Tuning a nanobody against a Burkholderiaceae response regulatory protein

The target is a response regulatory domain-containing protein from Burkholderiaceae.

Target sequence: MPRLEKQLQDQRVMVVEDDYLVALALSSLLEEAGASVVGPISRAQEAVTLIEEGKEHIDAAILDVDLNGEKSYAVADALASRRIRFVFATGYGADAVAQPYRHYPRCQKPFDHQALFRALMAQGN

Starting nanobody, numbered sequentially along the chain: QLQLVESGGGLVQAGGSMRLSCAASRNVRSWLLGWHRQAPGKQRELVAKIFLGNINYADSVKGRFTISRDNTKNTVYLQMNSLKVEDTAVYYCAAFDLLESDSYWGQGTQVTVSS

Co-folded model of the target and the binder:
Amino acid sequence: MPRLEKQLQDQRVMVVEDDYLVALALSSLLEEAGASVVGPISRAQEAVTLIEEGKEHIDAAILDVDLNGEKSYAVADALASRRIRFVFATGYGADAVAQPYRHYPRCQKPFDHQALFRALMAQGN
Amino acid sequence: QLQLVESGGGLVQAGGSMRLSCAASRNVRSWLLGWHRQAPGKQRELVAKIFLGNINYADSVKGRFTISRDNTKNTVYLQMNSLKVEDTAVYYCAAFDLLESDSYWGQGTQVTVSS
């Protein structure tokens, strides 16, 4: 299997995901693309605290829409307030993202590796 | 659905070797496959994985452990050499289906390393 290009070289990417193996797979994909992973973090409050403290440099984030049965919108709000770009990572098919949050990028796991990387590197969040 | 069944654990003296096997109930050729372990009172940690054609090991086991697979038997192996007391743990096989975003765990097999 060919190696991923280093499209995310030296980027520090936060991963917010409550499923251990999904978080491991995302982290592994990001590392193969040259990124360093912040986290993975499984709980929304922990992610919000880390973002608001500002002690970790974060270039971008991947944010699961659902964390432990709750929507991750508080994390999205914290990221946006710090002007940290992010993408919602969703399961297959349609995603029930609430209207105020539908303007944020979304990527379907994991068939859209290039789309995910492109969304993470996009400017203008 | 997928079933994962670990085998090969047991008691071994420090410096010894042991091989763990994980039989999958169906083809897992393109999946993230790995071995994890959990010592008493500790969090589960990655030991070794195969993902996107790459193999990775935890620093604590590099050079001592080898992950491998036999696709004809849908089986993943962990060869453990130069075992240390700190390798004592329950070892879990795990598989992640990238296509469906589905996670699967085996029931675990105990490895006990005595000094």

Every structure here is predicted, and every binding outcome is computed from those structures rather than measured.

What happens if F96A and S101G trim two side chains in CDR3 of the starting nanobody, which has no reliable placement on the target? The candidate is predicted to bind far more tightly and becomes the current lead. A96 rests against target L21, while G101 grazes target V22 and K109. Removing bulk may let the loop settle against the helix.

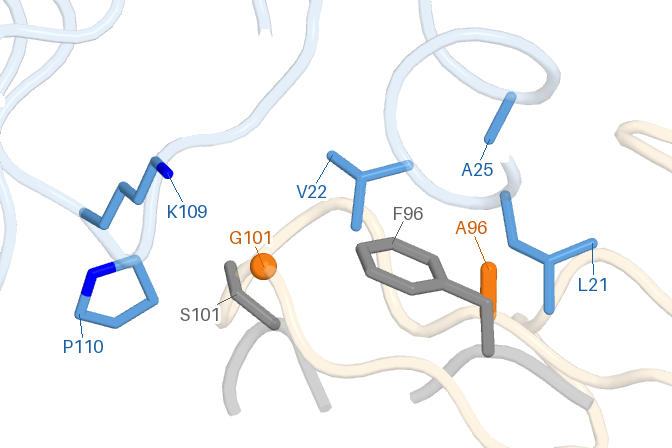
F96A and S101G near target L21, V22 and K109, with old side chains gray, new ones orange and target residues blue. Dashes in these pictures mark polar contacts in a single prediction; the text counts only contacts that most of the models share.

In CDR3, L98 meets target A25, L26 and L29, and L99 meets target F111 and D112. What do L98Y and L99A do? They are predicted to improve binding, and both carry forward. Y98 keeps the same helix contacts and A99 forms a backbone-to-backbone hydrogen bond with target F111, although binder F51 loses target A25 and binder L52 loses target L29. An aromatic ring beside a small residue may fit better than two leucines.

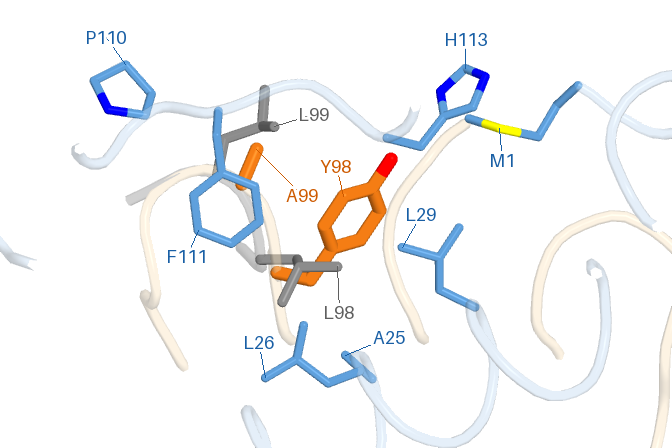
L98Y and L99A beside target A25, L26, L29 and F111.

Binder N54, in CDR2, lies against target E32 and hydrogen bonds to it; in CDR3, E100 contacts target P110 and D102 brushes target V22. How do N54T, E100T and D102E fare? The trio is expected to enhance affinity and joins the current lead. T54 retains the hydrogen bond, T100 skims target K109 and P110, and E102 still brushes V22. These contacts do not explain the gain.

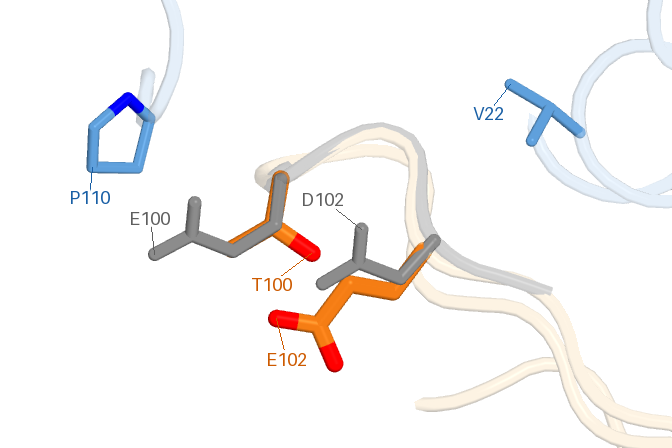
E100T and D102E near target V22 and P110.

What if L32K puts a charge in CDR1, where leucine rests on target L24 and A25, while G101L enlarges the glycine grazing target V22 and K109? Binding is predicted to be far weaker, with no dependable placement, and the current lead stays. Lysine may be costly against a nonpolar patch, though the two mutations cannot be separated.

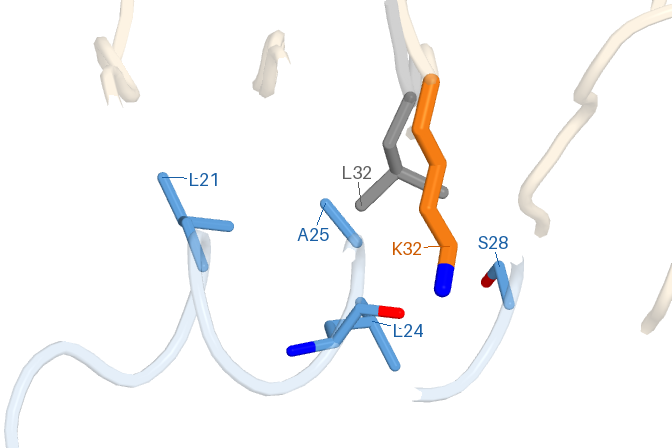
L32K laid onto the earlier design's pose, near target L24, A25 and S28.

Binder T54 hydrogen bonds to target E32, and binder A94 and A96 both sit on target L21. What follows from T54E, A94G and A96R? They are expected to reduce affinity sharply, and no trustworthy complex emerges. Plausibly, glutamate repels E32, glycine gives up contact, and arginine crowds L21.

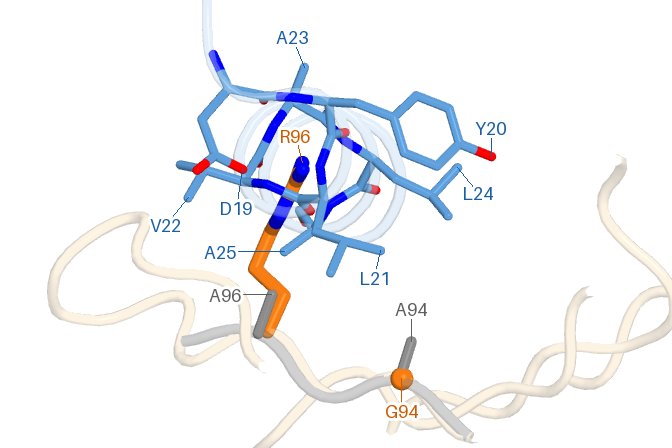
A96R and A94G overlaid on the earlier design's pose, around target L21.

In the current lead, Y98 reaches target A25, L26, L29, F111 and H113, while E102 brushes target V22. What does reverting both, with Y98L and E102D, bring? This candidate is predicted to bind more weakly. D102 still brushes V22, but L98 misses F111 and H113. Binder F51 also trades target E32 for A25, and binder L52 leaves target L4. The ring's reach from helix to loop probably matters.

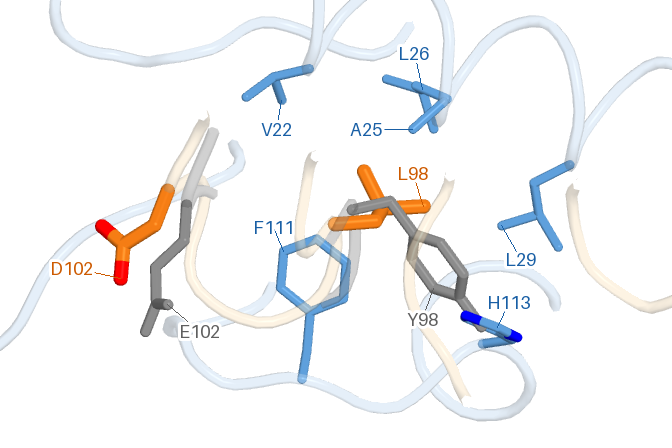
Y98L and E102D with target V22, L26, L29, F111 and H113.

In CDR2, K49 lies against target L24 and hydrogen bonds to target S28. What if K49A comes with A94G, beside target L21, and Y98L, between the target's helix and loop? The combination is predicted to impair binding. A49 and G94 scarcely reach L24 and L21, L98 again misses F111 and H113, and binder F51 exchanges target S28, L29 and E32 for A25. Smaller side chains seem to thin the interface in several places.

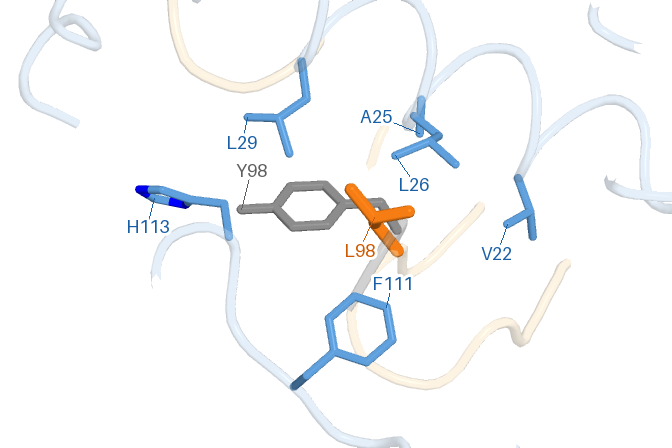
Y98L among target A25, L26, L29, F111 and H113.

Do T54S, at the hydrogen bond to target E32, and Y98F, at the ring spanning helix and loop, make a difference? Predicted affinity is about the same, so neither is adopted. S54 keeps the bond and F98 keeps the tyrosine's partners, suggesting that the threonine methyl and tyrosine hydroxyl are dispensable.

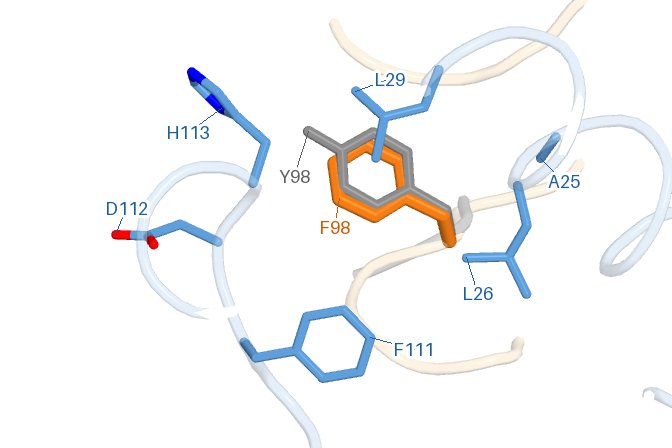
Y98F beside target L26, L29, F111 and H113.

How about K49Q, replacing the lysine at target L24 and S28, with A94F, enlarging the alanine on target L21? The candidate is predicted to bind about as tightly as the current lead, which stays. Q49 keeps the S28 hydrogen bond but leaves L24, while F94 touches both L21 and L24. The ring may make up for the lost contact.

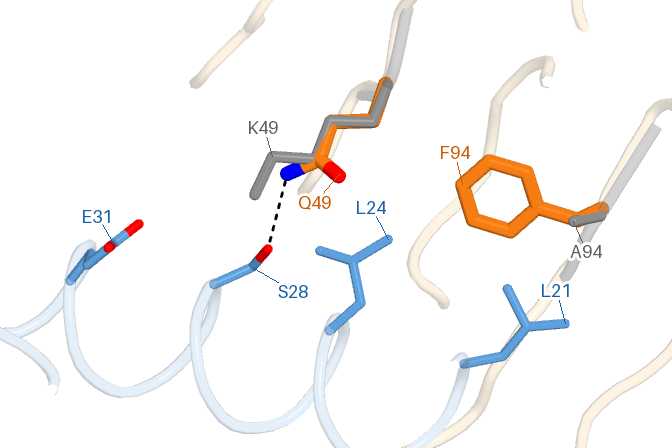
K49Q and A94F near target L21, L24 and S28.

Binder S103, in CDR3, hydrogen bonds to target D19 and touches target L21, while binder Y98 covers a largely nonpolar patch. What comes of Y98D and S103E? Affinity is expected to fall steeply, and the nanobody cannot be placed reliably. Burying aspartate is probably costly, and glutamate may repel D19.

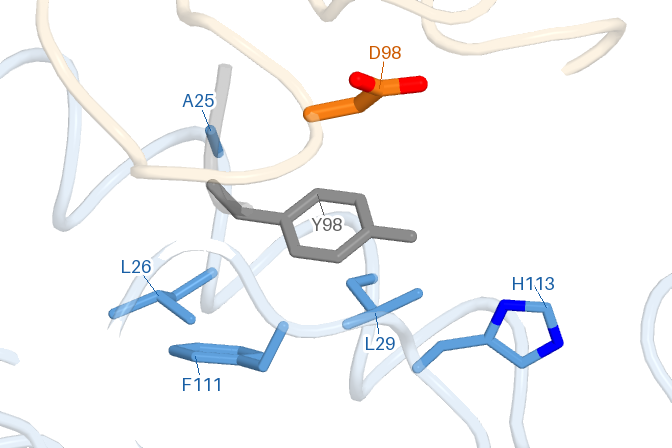
Y98D laid onto the earlier design's pose, with target L26, L29 and F111.

What do two leucines, K49L and A99L, do where the binder hydrogen bonds to target S28 and to the backbone of target F111? They are predicted to impair binding greatly. L49 touches target L24 but cannot bond to S28, while L99 keeps the backbone bond and also leans on F111. Losing the S28 bond may contribute, but the contacts do not account for so large a drop.

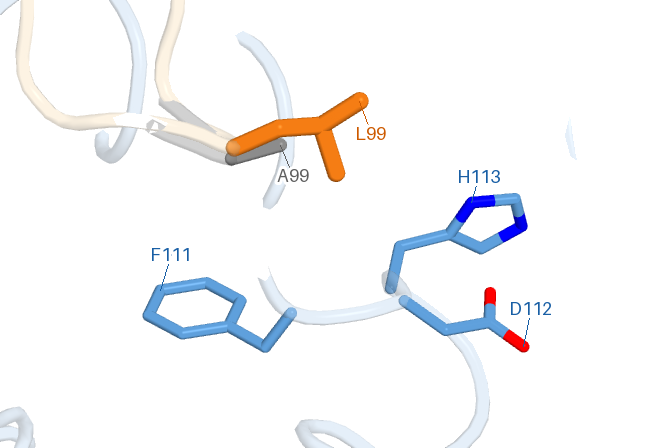
A99L beside target F111, D112 and H113.

Suppose Y98E replaces the ring between helix and loop, and G101L replaces the glycine near target V22 and K109. Which way does binding move? This candidate is predicted to bind more weakly. E98 still meets target A25, L26 and L29 and hydrogen bonds to H113, but loses F111; L101 contacts target V22 and F111. The new contacts may not repay putting a charge on nonpolar surface.

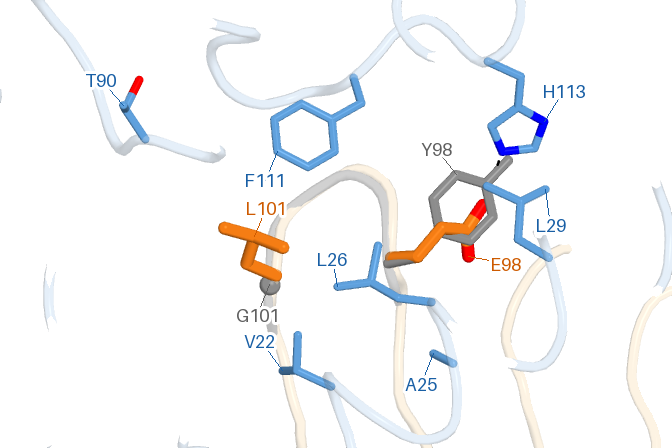
Y98E and G101L with target V22, L26, F111 and H113.

Binder S30, in CDR1, has no consistent partner, and G101 only skims target V22 and K109. What do S30G and G101S change? Expected affinity hardly moves, and the current lead stays. G30 grazes target M1, while S101 contacts V22 and K109 and hydrogen bonds to the latter. Serine thus seems tolerated, hinting that F96A mattered more in the first candidate, though it is never tested alone.

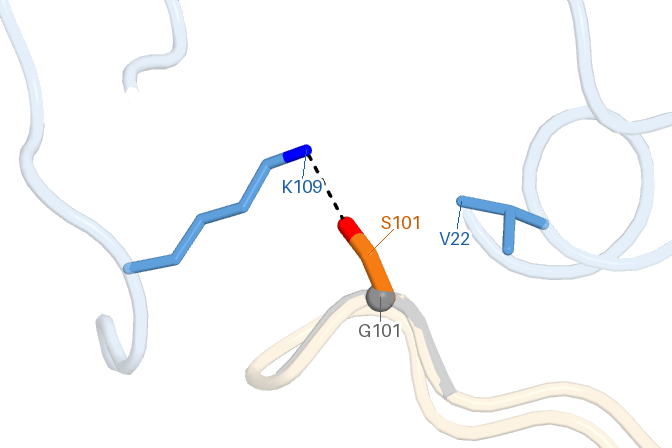
G101S near target V22 and K109.

In CDR2, F51 lies across target S28, L29 and E32. What if F51E accompanies A99D, at the backbone bond to target F111? The pair is expected to reduce affinity greatly, leaving the binding geometry uncertain. Glutamate would remove an aromatic surface and bring like charges together near E32, although aspartate may share the blame.

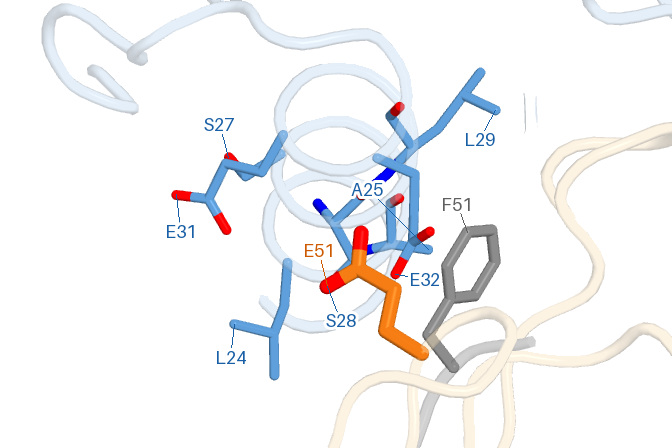
F51E overlaid on the earlier design's pose, near target S28, L29 and E32.

Back in CDR1, R29 touches target M1 and S30 has no regular contact. How do R29E and S30G fare? Predicted binding is essentially unchanged, and neither is kept. Neither new residue holds a steady contact, so the M1 interaction appears to contribute little.

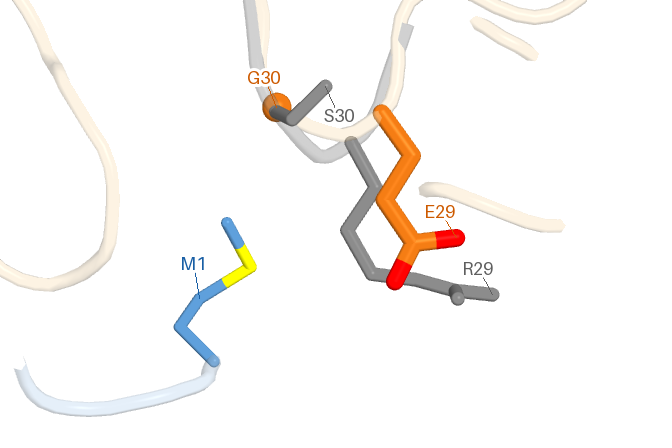
R29E and S30G with target M1.

Binder A96 sits on target L21, A99 bonds to target F111, and E102 brushes target V22. What results from A96K, A99M and E102F? The candidate is predicted to bind far more weakly, with no credible arrangement on the target. Phenylalanine and arginine at 96 accompany the same uncertainty, which suggests limited room there, although other mutations come along each time.

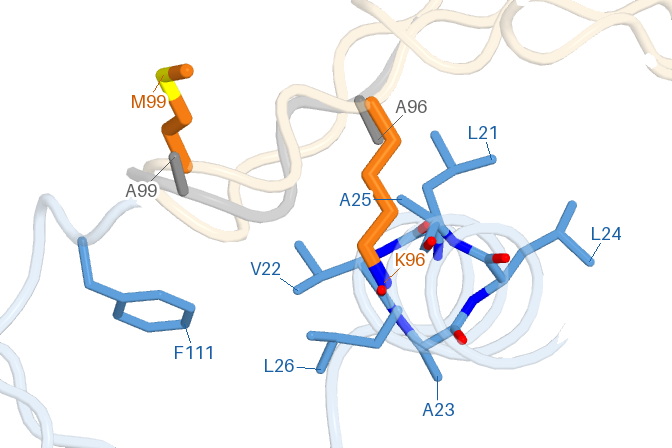
A99M and A96K laid onto the earlier design's pose, near target L21, A25 and F111.

What about L32R, on target L24 and A25, together with A99V, at the F111 backbone bond, and T100I, at the fringe of target K109 and P110? These mutations are predicted to impair binding. R32 keeps its partners and bonds to target S28, V99 keeps its bond and adds P110, and I100 remains peripheral. However, binder K49 loses L24 and S28, and framework H36 no longer lies snugly against target Y20. Arginine may be displacing an existing interaction.

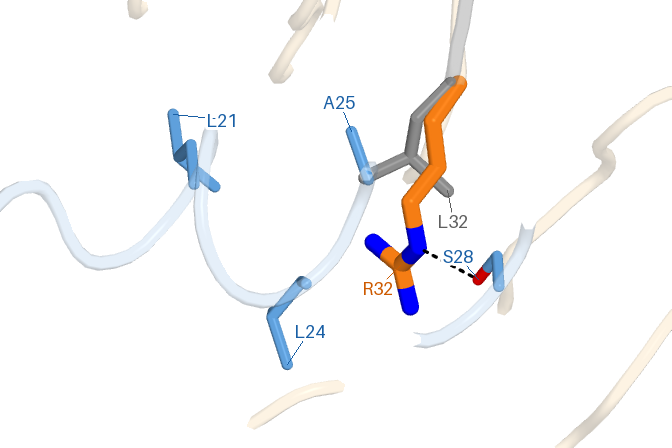
L32R beside target L21, L24, A25 and S28.

How does the interface respond to A96V, on target L21, with T100Y, near target K109 and P110? The pair is expected to reduce affinity. V96 reaches target L21, V22 and A25, and Y100 meets target Y92 and P110, but binder Y98 loses target A25 and L26, and binder F51 loses target E32. The added bulk may lift more useful side chains off the helix.

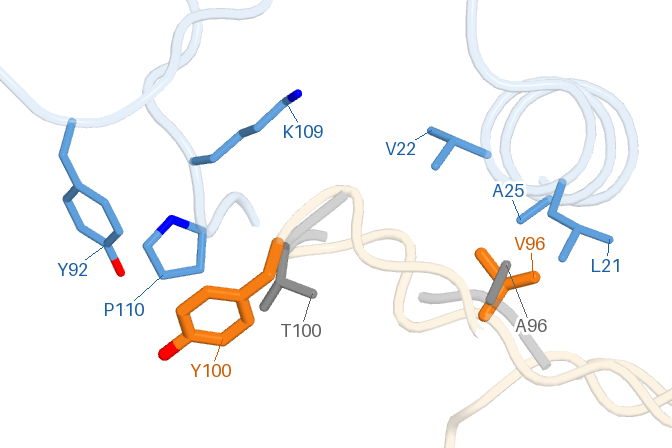
A96V and T100Y with target L21, V22, A25, Y92 and P110.

What happens with A99K, at the backbone bond to target F111, and S103L, where serine bonds to target D19 and touches L21? Much weaker binding is predicted, and the complex is too uncertain to read contacts from. Leucine's side chain cannot hydrogen bond to D19, and lysine may be too large at 99.

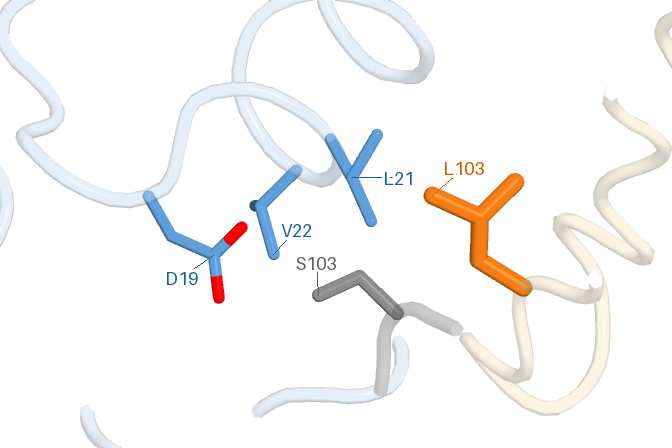
S103L overlaid on the earlier design's pose, near target D19, L21 and V22.

The best design overall is the third candidate, predicted to bind far more tightly than the start. It carries N54T, F96A, L98Y, L99A, E100T, S101G and D102E.

Final sequence: QLQLVESGGGLVQAGGSMRLSCAASRNVRSWLLGWHRQAPGKQRELVAKIFLGTINYADSVKGRFTISRDNTKNTVYLQMNSLKVEDTAVYYCAAADYATGESYWGQGTQVTVSS

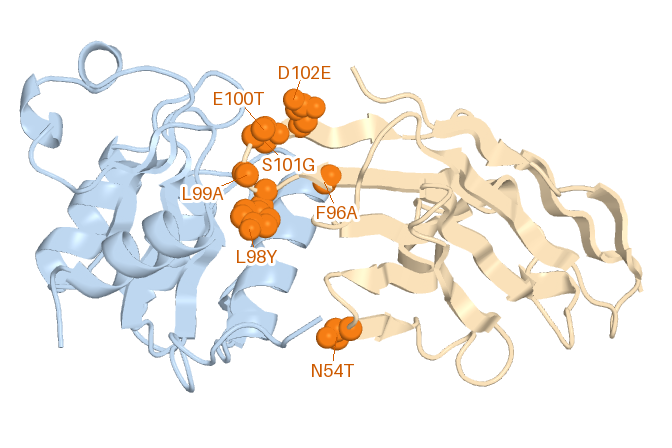
The whole final complex, with the target pale blue, the binder pale orange and side chains that differ from the start as orange spheres.

What, then, does this target want? Since the mutations come in groups, each preference is an inference. The predictions favor nonpolar cover along the target helix from Y20 to L29: an aromatic ring at binder 98 that also reaches target F111 and H113, alanine at 96, leucine at 32 and phenylalanine at 51. Framework H36 and W105, never varied, contact target Y20. The predictions also favor alanine at binder 99, whose backbone pairs with target F111, and polar partners around the patch: lysine at 49 (or glutamine alongside F94) for target S28, threonine or serine at 54 for target E32, and serine at 103 for target D19. Binder positions 29 and 30 appear permissive, and 101 accepts glycine or serine. Predicted affinity falls in candidates with anything larger than alanine at 96 or 99, acids at 51 or 98, positive charge at 32, leucine at 101, or nonpolar replacements at 49 or 103.